The target is the bacterial very short patch repair endonuclease.

Target sequence: MRTDPMRSALMSKVRGKDTQPELIVRRKLHELGGRFRLHRRDLPGSPDIVMPSRNVALFVHGCFWHRHENCKMASMPKTRQDFWREKFDANMARDQRNMTDLERLGWRVEVIWECETRKREALSGRLKHLLTNSSKS

Starting minibinder: SEFTEEEKEMILHILVDIVLLAMKFDKEIGEKLFKEILQMTAEEALKKALRELKKVKKEAKEKGDEDIAEKAEDILELAEDEFPEIMKEVN

Folding the sequences together gives this model.
Amino acid sequence: MRTDPMRSALMSKVRGKDTQPELIVRRKLHELGGRFRLHRRDLPGSPDIVMPSRNVALFVHGCFWHRHENCKMASMPKTRQDFWREKFDANMARDQRNMTDLERLGWRVEVIWECETRKREALSGRLKHLLTNSSKS
Amino acid sequence: SEFTEEEKEMILHILVDIVLLAMKFDKEIGEKLFKEILQMTAEEALKKALRELKKVKKEAKEKGDEDIAEKAEDILELAEDEFPEIMKEVN
């Protein structure tokens, strides 16, 4: 019996194996035979997923907080828009610094957005590309 | 006490962010919060989750987890702007 649409949505987004962006990416990488490590805190920005043998550092970004361009999930708060723009700009600047620092350390940095984890074929193709086009650098 | 569809979407967004951040901070805290709010109205769940988030922020600061403390503060600021009357009851 369905009792409350919000309760159902909350359950789905918290428990669903196909709803948490990072878990979706990890599961797909595993299905494709990829080897990876999680949450390397010793690296700039603490990448969500690293593939050391391929020198890939992968971030799975929430669209709202990391400001995915042209994305409906990256809505702007209704009030105090100057405050929020400054906060989001600071977040994006920190993201860029972390990516630059990772690249200087020899990592290939990739970002997968929350909304992109919903597009199964495109996600699979992108992850296959990462696993087959590794660099020795 | 009735929320618009847009407000319900924002409440859901905030609740999910809080639960997942709490679970990242301490799995037991996040799981307990999740189970509790599933049995509540949207308003009750939001108040409960925001109160727990303030505790998580404080504990994260004490442990030196700046990433979690900053994310918790961002969510609290969002809730303050979107639901100020609720935040008055939480503060």
């Amino acid at each position: 019996m369905r009792t409350d649409p919000m309760r159902s949505a909350l359950m789905s987004k918290v428990r669903g194996k196909d709803t948490q962006p990072e878990l979706i990416v990890r599961r797909k990488l595993h299905e494709l035979g990829g080897r990876f490590r999680l949450h390397r805190r010793d690296l700039p920005g603490s990448p969500d997923i690293v593939m050391p043998s391929r020198n890939v550092a992968l971030f799975v970004h929430g669209c709202f907080w990391h400001r995915h361009e042209n994305c409906k999930m990256a809505s702007m708060p209704k009030t105090r828009q100057d405050f929020w723009r400054e906060k989001f700009d600071a977040n994006m600047a920190r993201d860029q610094r972390n990516m630059t620092d990772l690249e200087r350390l020899g990592w290939r940095v990739e970002v997968i957005w929350e909304c992109e984890t919903r597009k199964r074929e495109a996600l699979s193709g992108r992850l296959k590309h990462l696993l087959t086009n590794s660099s020795k650098s | 006490s009735e929320f618009t569809e847009e407000e319900k979407e924002m409440i859901l967004h905030i609740l999910v962010d809080i639960v997942l951040l709490a679970m990242k901070f301490d799995k037991e805290i996040g799981e307990k919060l999740f189970k509790e709010i599933l049995q509540m109205t949207a308003e009750e769940a939001l108040k409960k989750a925001l109160r727990e988030l303030k505790k998580v922020k404080k504990e994260a600061k004490e442990k030196g987890d700046e990433d979690i403390a900053e994310k918790a503060e961002d969510i609290l600021e969002l809730a303050e702007d979107e639901f100020p009357e609720i935040m008055k009851e939480v503060n």

Every structure and binding outcome here was predicted by computation, not measured.

## Round 1: A42I+L78F

The binder mutations A42I+L78F ranked worse than the starting design. Binder Ala42 had rested against target Met6, and binder Leu78, in helix 4, against target Phe64, Trp65, Pro77 and Trp84. The variant could not be placed reliably on the target, so its contacts offered no explanation. The starting sequence remained the working design, to be replaced only by a higher-ranking variant.

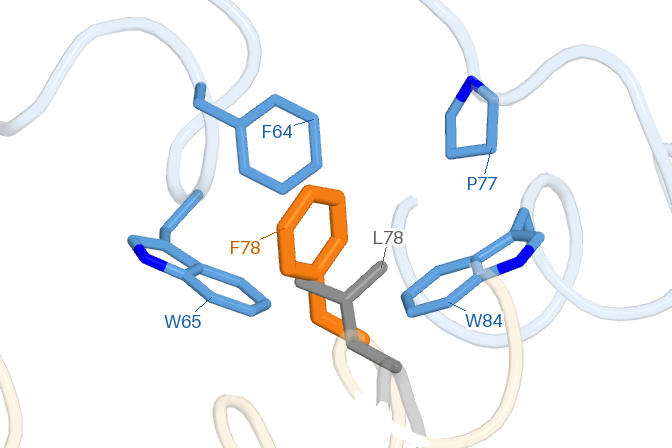
L78F, with the old side chain in gray, the new one in orange, and target Phe64, Trp65, Pro77 and Trp84 in blue. These views use one predicted model apiece and draw its polar contacts as dashes; some don't hold up in repeat predictions, and the text doesn't count them.

## Round 2: D74Q

D74Q ranked far lower. In helix 4, binder Asp74 had lain against target Trp65 and formed a salt bridge with target Lys87. Glutamine is longer and uncharged, so losing that pairing was a plausible cause, although the variant's binding position was uncertain.

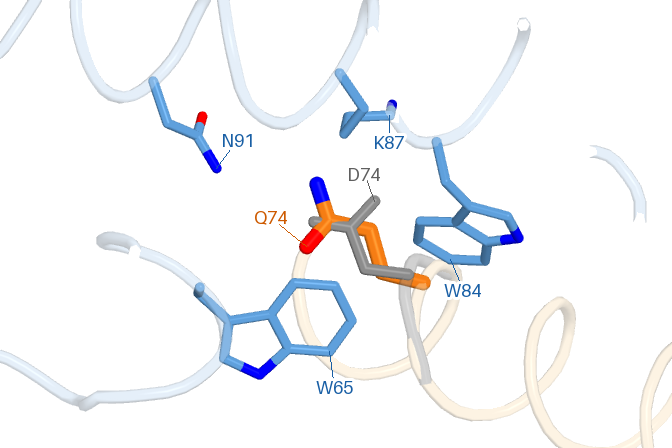
D74Q beside target Trp65, Trp84, Lys87 and Asn91.

## Round 3: D81S

D81S was predicted to improve binding and entered the working design. Binder Asp81 had made a salt bridge with target Arg80 and a hydrogen bond to target Trp84. Serine gave up the bridge but kept the hydrogen bond, nestled against Trp84 and added a backbone hydrogen bond with target Thr79. A close fit to this target loop may have mattered more than charge.

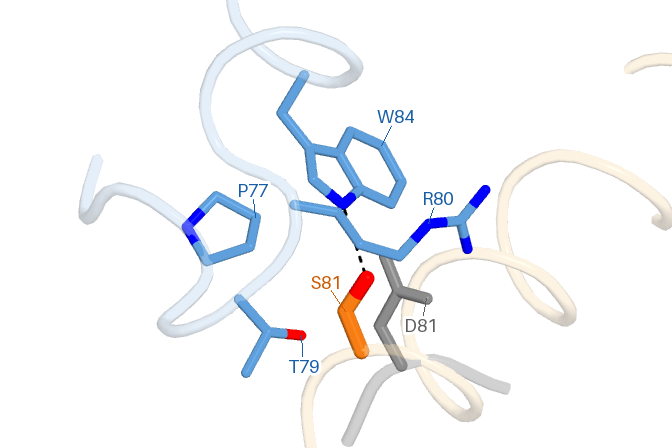
D81S with target Pro77, Thr79, Arg80 and Trp84.

## Round 4: E70L+S81R

E70L+S81R ranked far worse than the new working design. Binder Leu70 still touched target Arg94 but lacked glutamate's salt bridge. Binder Arg81 lost serine's hydrogen bonds and met target Phe83 and Arg80, bringing two positive charges together. Repulsion probably contributed, though neither mutation was tested alone.

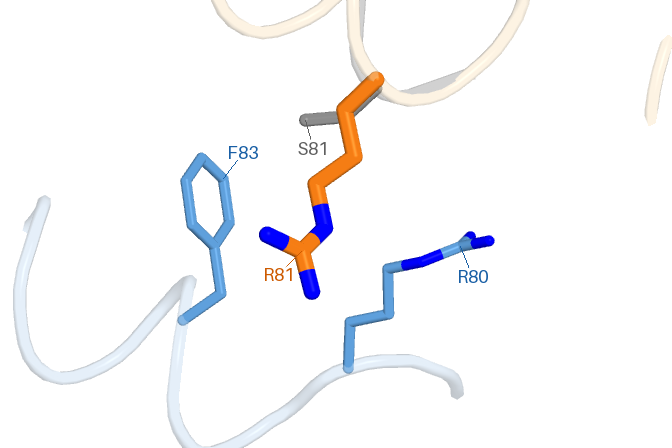
S81R near target Arg80 and Phe83, with the old binder superimposed on the new pose.

## Round 5: E70R+L78I

The pair E70R+L78I was predicted to impair binding severely. No dependable complex emerged. Arginine reversed the binder charge that had paired with target Arg94, while isoleucine changed the branching of a side chain set among target aromatic rings. Either could have been responsible.

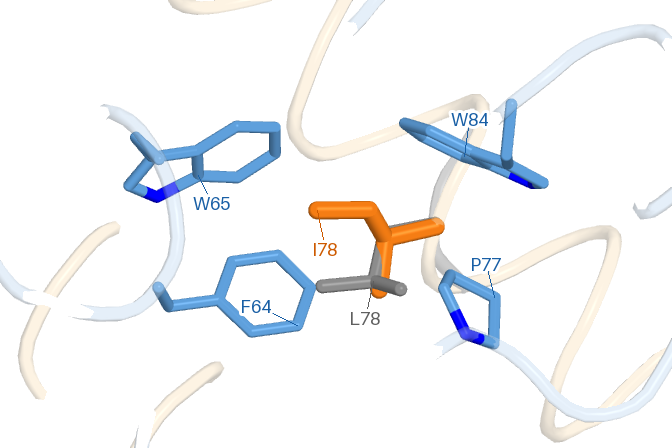
L78I overlaid on the earlier design's pose, with target Phe64, Trp65, Pro77 and Trp84.

## Round 6: H13F+A42P

H13F+A42P ranked higher, and both mutations were carried forward. In helix 1, binder His13 had contacted target Phe64, whereas phenylalanine reached both Phe64 and Trp65. In helix 3, binder Pro42 kept alanine's contact with target Met6. A nonpolar ring should suit that aromatic surface, but its contribution could not be separated from the proline's.

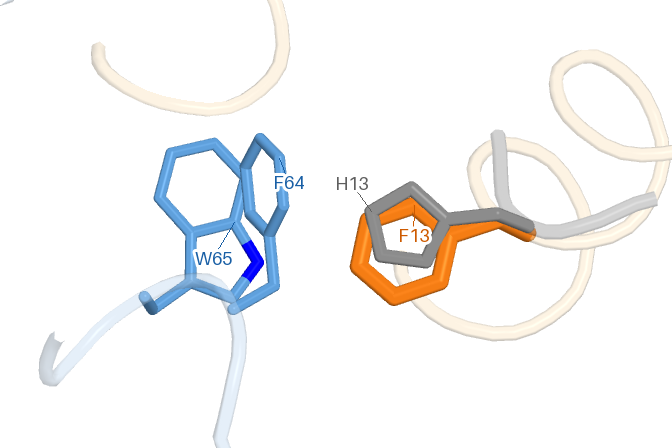
H13F next to target Phe64 and Trp65.

## Round 7: L20Q+D74Y

With L20Q+D74Y, the design ranked lower. Binder position 20 touched target Gln20 both before and after. Binder Tyr74 lay against target Trp65 and Lys87 without the aspartate's salt bridge, a loss that may have explained the decline, as in round 2.

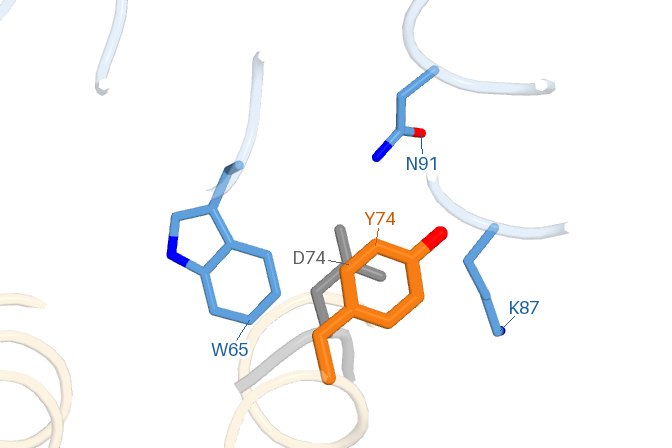
D74Y with target Trp65, Lys87 and Asn91.

## Round 8: A45V

A45V ranked far worse. Binder Ala45, in helix 3, had only grazed target Met1, and valine made no consistent contact. Elsewhere, binder Leu38 lost touch with target Leu10. These small changes hardly explained so large a drop; the branched side chain may have disturbed the binder's own helix packing.

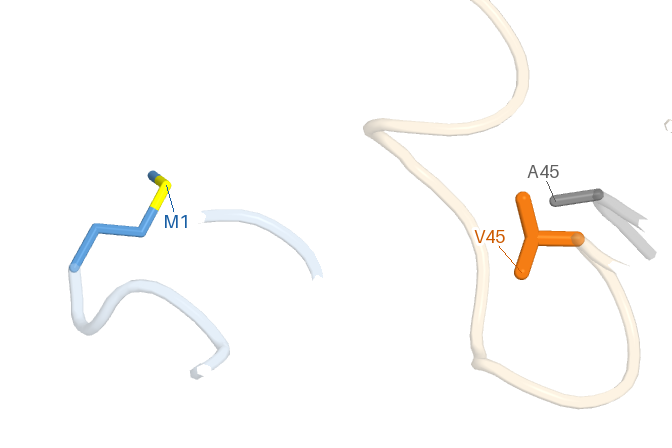
A45V and target Met1.

## Round 9: L78E

L78E was predicted to impair binding greatly, and the model found no reliable arrangement for the complex. In the earlier pose, glutamate would have put a charge against target Phe64, Trp65, Pro77 and Trp84. That largely nonpolar patch probably could not repay the cost of stripping water from a carboxylate.

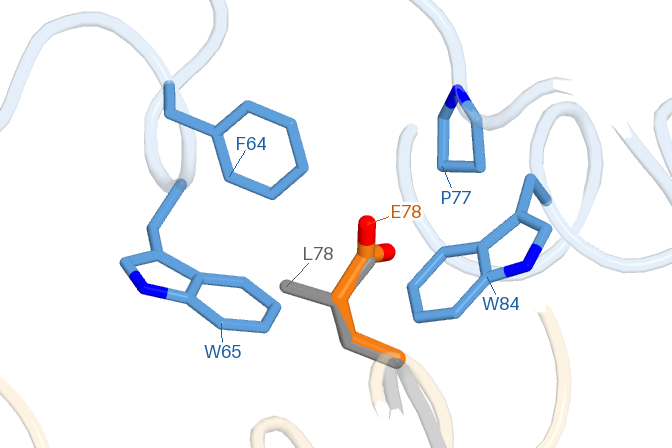
L78E superimposed on the earlier design's pose, among target Phe64, Trp65, Pro77 and Trp84.

## Round 10: D17M+F34Q

Together, D17M+F34Q ranked far lower. Binder Met17 exchanged aspartate's hydrogen bond to target Trp65 for nonpolar contact with Trp65 and Trp84. In helix 2, binder Phe34 had spanned target Leu10, Met11, Val14 and Arg15, but glutamine reached only Val14. The binder shifted, and its Glu31 lost a salt bridge with target Arg15. Either mutation may have removed an anchor.

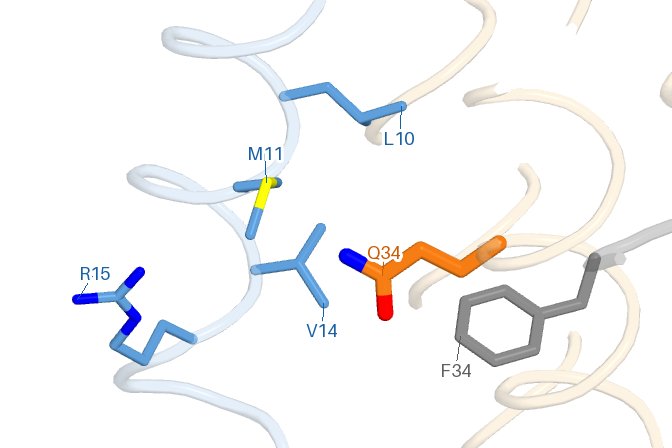
F34Q facing target Leu10, Met11, Val14 and Arg15.

## Round 11: I37W

I37W ranked worse. Tryptophan touched target Leu10 as isoleucine had, but the neighboring binder Leu38 lost its own contact with that residue. Binder Met40 gained a backbone hydrogen bond with target Arg7. The bulky ring may have displaced useful packing without covering more of the target.

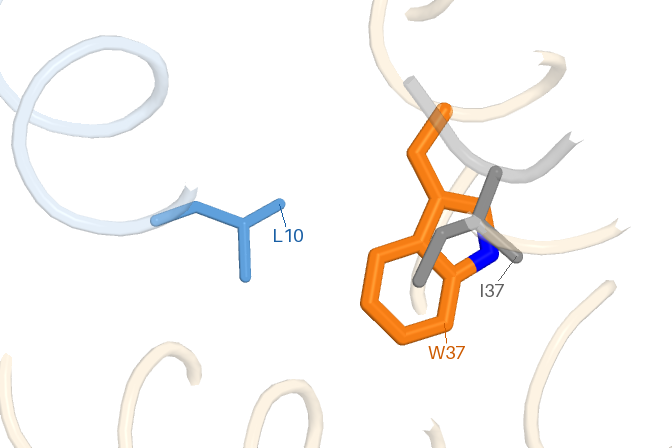
I37W against target Leu10.

## Round 12: E77L+E82M

E77L+E82M ranked better, and both joined the working design. Binder Leu77 stayed against target Phe83 and Trp84, giving up glutamate's salt bridge to target Arg80 and its contact with target Lys87. Binder Met82 lost a hydrogen bond to the backbone of target Lys78 and merely brushed target Thr79. Leucine may have suited the aromatic rings better, but the contacts did not establish why the pair helped.

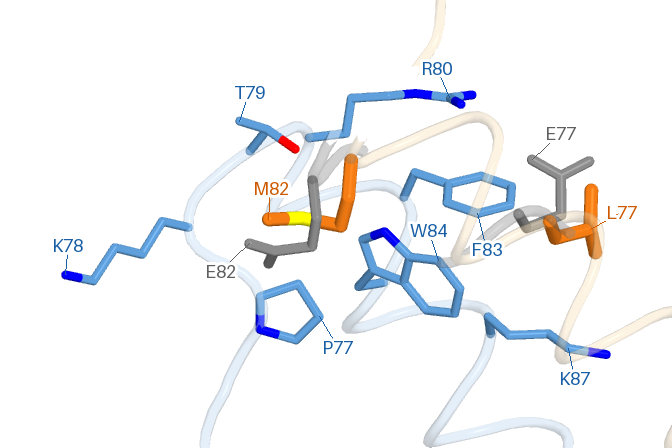
E77L+E82M with target residues including Lys78, Thr79, Arg80, Phe83 and Trp84.

## Round 13: E6V+L78F

E6V+L78F was predicted to impair binding relative to the updated design. Binder Glu6 had formed a salt bridge with target Lys78, whereas valine found no lasting partner. Binder Phe78 kept leucine's aromatic neighbors and added target Pro77, but binder Ser81 lost its backbone hydrogen bond with target Thr79. The missing charge, crowding by the ring, or both could have been at fault.

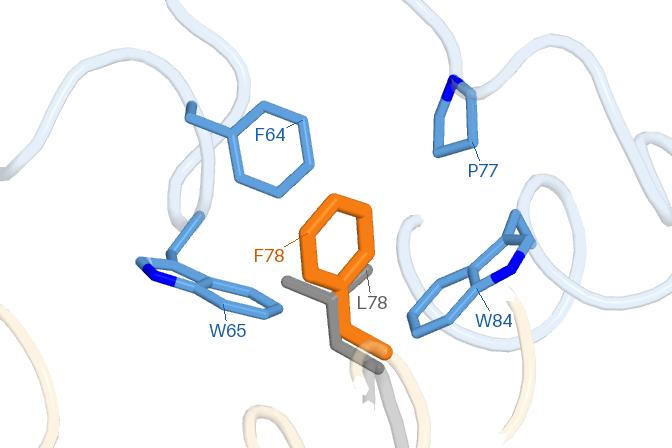
L78F amid target Phe64, Trp65, Pro77 and Trp84.

## Round 14: L20A+S81W

The L20A+S81W variant ranked far worse. Binder position 20 lost contact with target Val14, as did binder Met23. Binder Trp81 reached target Pro77 and Arg80 and still hydrogen-bonded to Thr79, but lacked serine's backbone bond there and its hydrogen bond to target Trp84. New contacts, including some at target Met1, apparently did not compensate.

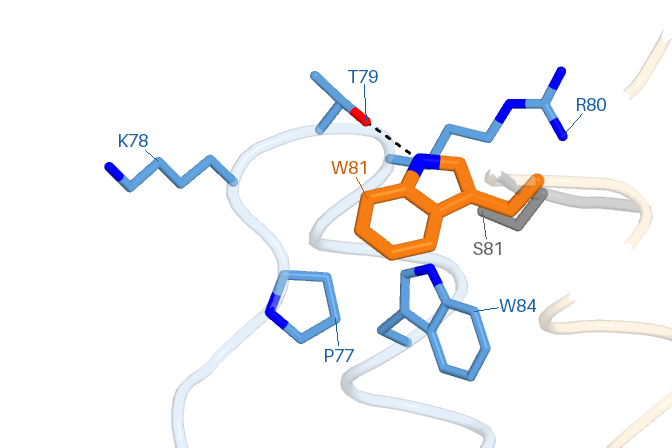
S81W beside target Pro77, Lys78, Thr79, Arg80 and Trp84.

## Round 15: D74Y

Tried alone, D74Y ranked far lower. Tyrosine still touched target Lys87, but the salt bridge and the contact with target Trp65 disappeared. Since glutamine had also fared poorly, this binder position seemed to favor a short, negatively charged side chain.

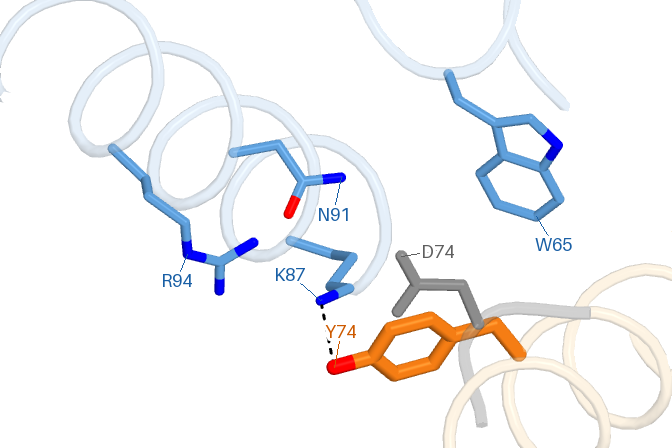
D74Y near target Trp65, Lys87, Asn91 and Arg94.

## Round 16: F34D

F34D was predicted to impair binding sharply. Aspartate formed a salt bridge with target Arg15, but binder Glu31 lost its bridge to the same residue. The ring's coverage of target Leu10, Met11 and Val14 also vanished, suggesting that nonpolar contact had been sacrificed for no net gain in charge pairing.

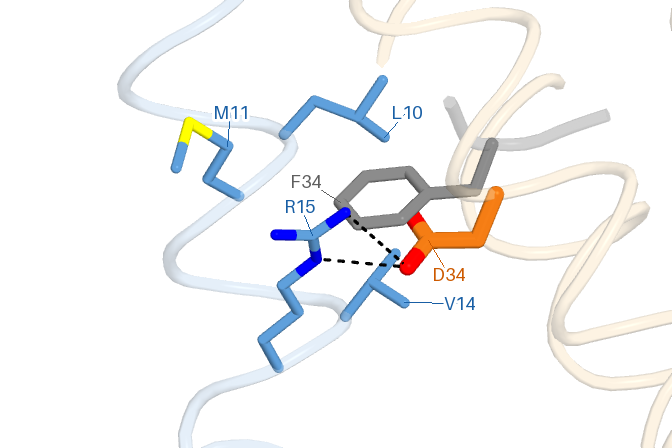
F34D with target Leu10, Met11, Val14 and Arg15.

## Round 17: E70Q

E70Q ranked about the same and was not kept. Binder Glu70's salt bridge with target Arg94 gave way to glancing contacts with target Lys87 and Arg94. The bridge therefore seemed dispensable, and its loss alone was unlikely to explain rounds 4 and 5.

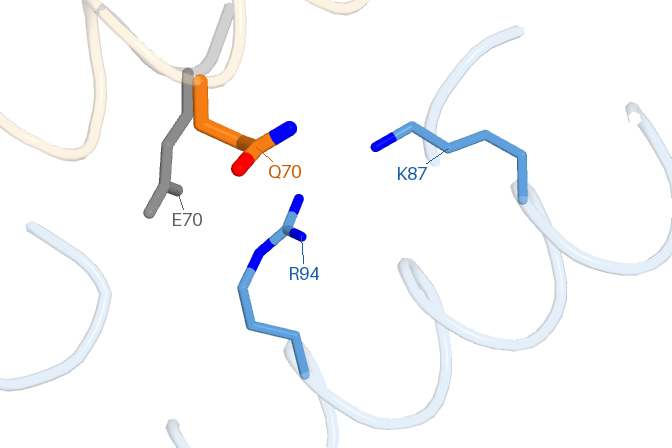
E70Q near target Lys87 and Arg94.

## Round 18: V16S+F34I

V16S+F34I ranked lower. Binder Ser16 retained valine's contact with target Lys13, but binder Ile34 reached only target Val14. Binder Met23 and Leu38 also parted from target Val14 and Leu10, respectively. Isoleucine, though nonpolar, probably lacked the ring's reach, and the serine may have added to the cost.

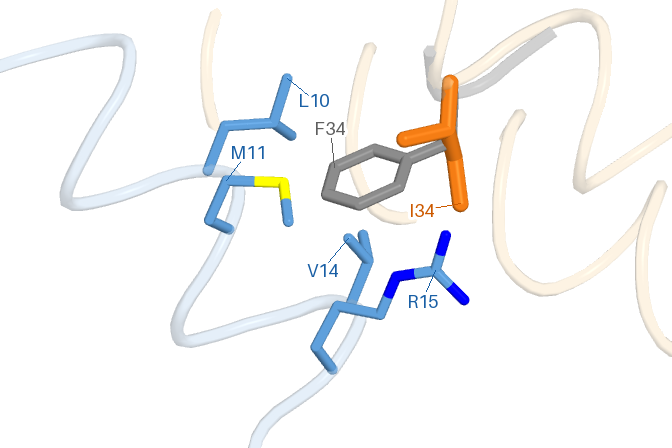
F34I opposite target Leu10, Met11, Val14 and Arg15.

## The final design

The best design was the one from round 12, carrying H13F+A42P+E77L+D81S+E82M. It ranked far better than the start, and its interface was predicted with confidence.

Final sequence: SEFTEEEKEMILFILVDIVLLAMKFDKEIGEKLFKEILQMTPEEALKKALRELKKVKKEAKEKGDEDIAEKAEDILLLAESMFPEIMKEVN

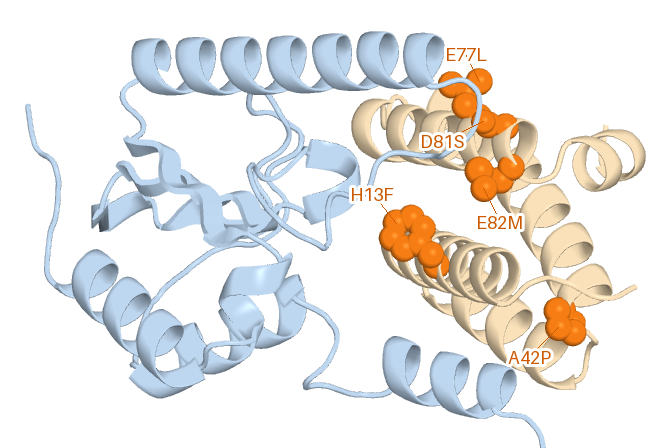
The whole final complex, with the target in pale blue, the binder in pale orange and the mutated side chains as orange spheres.

## What this target wants

The predictions favored nonpolar coverage of two target surfaces. On the helix bearing target Leu10, Met11 and Val14, they preferred the broad ring of binder Phe34, supported by binder Leu20, Met23, Ile37 and Leu38. On the aromatic patch of target Phe64, Trp65, Phe83 and Trp84, they favored binder Phe13, Leu77 and Leu78, although the first two each arrived with a second mutation.

Among polar binder positions, the clearest preferences were aspartate at 74, paired with target Lys87, and a small hydrogen-bonding serine at 81, beside target Thr79 and Trp84. Salt bridges were not equally valuable, since those from binder positions 70, 77 and 81 could be given up. The predictions argued against acidic side chains at binder positions 34 and 78, neutral replacements at 74, and added bulk at 37, 45 and probably 81.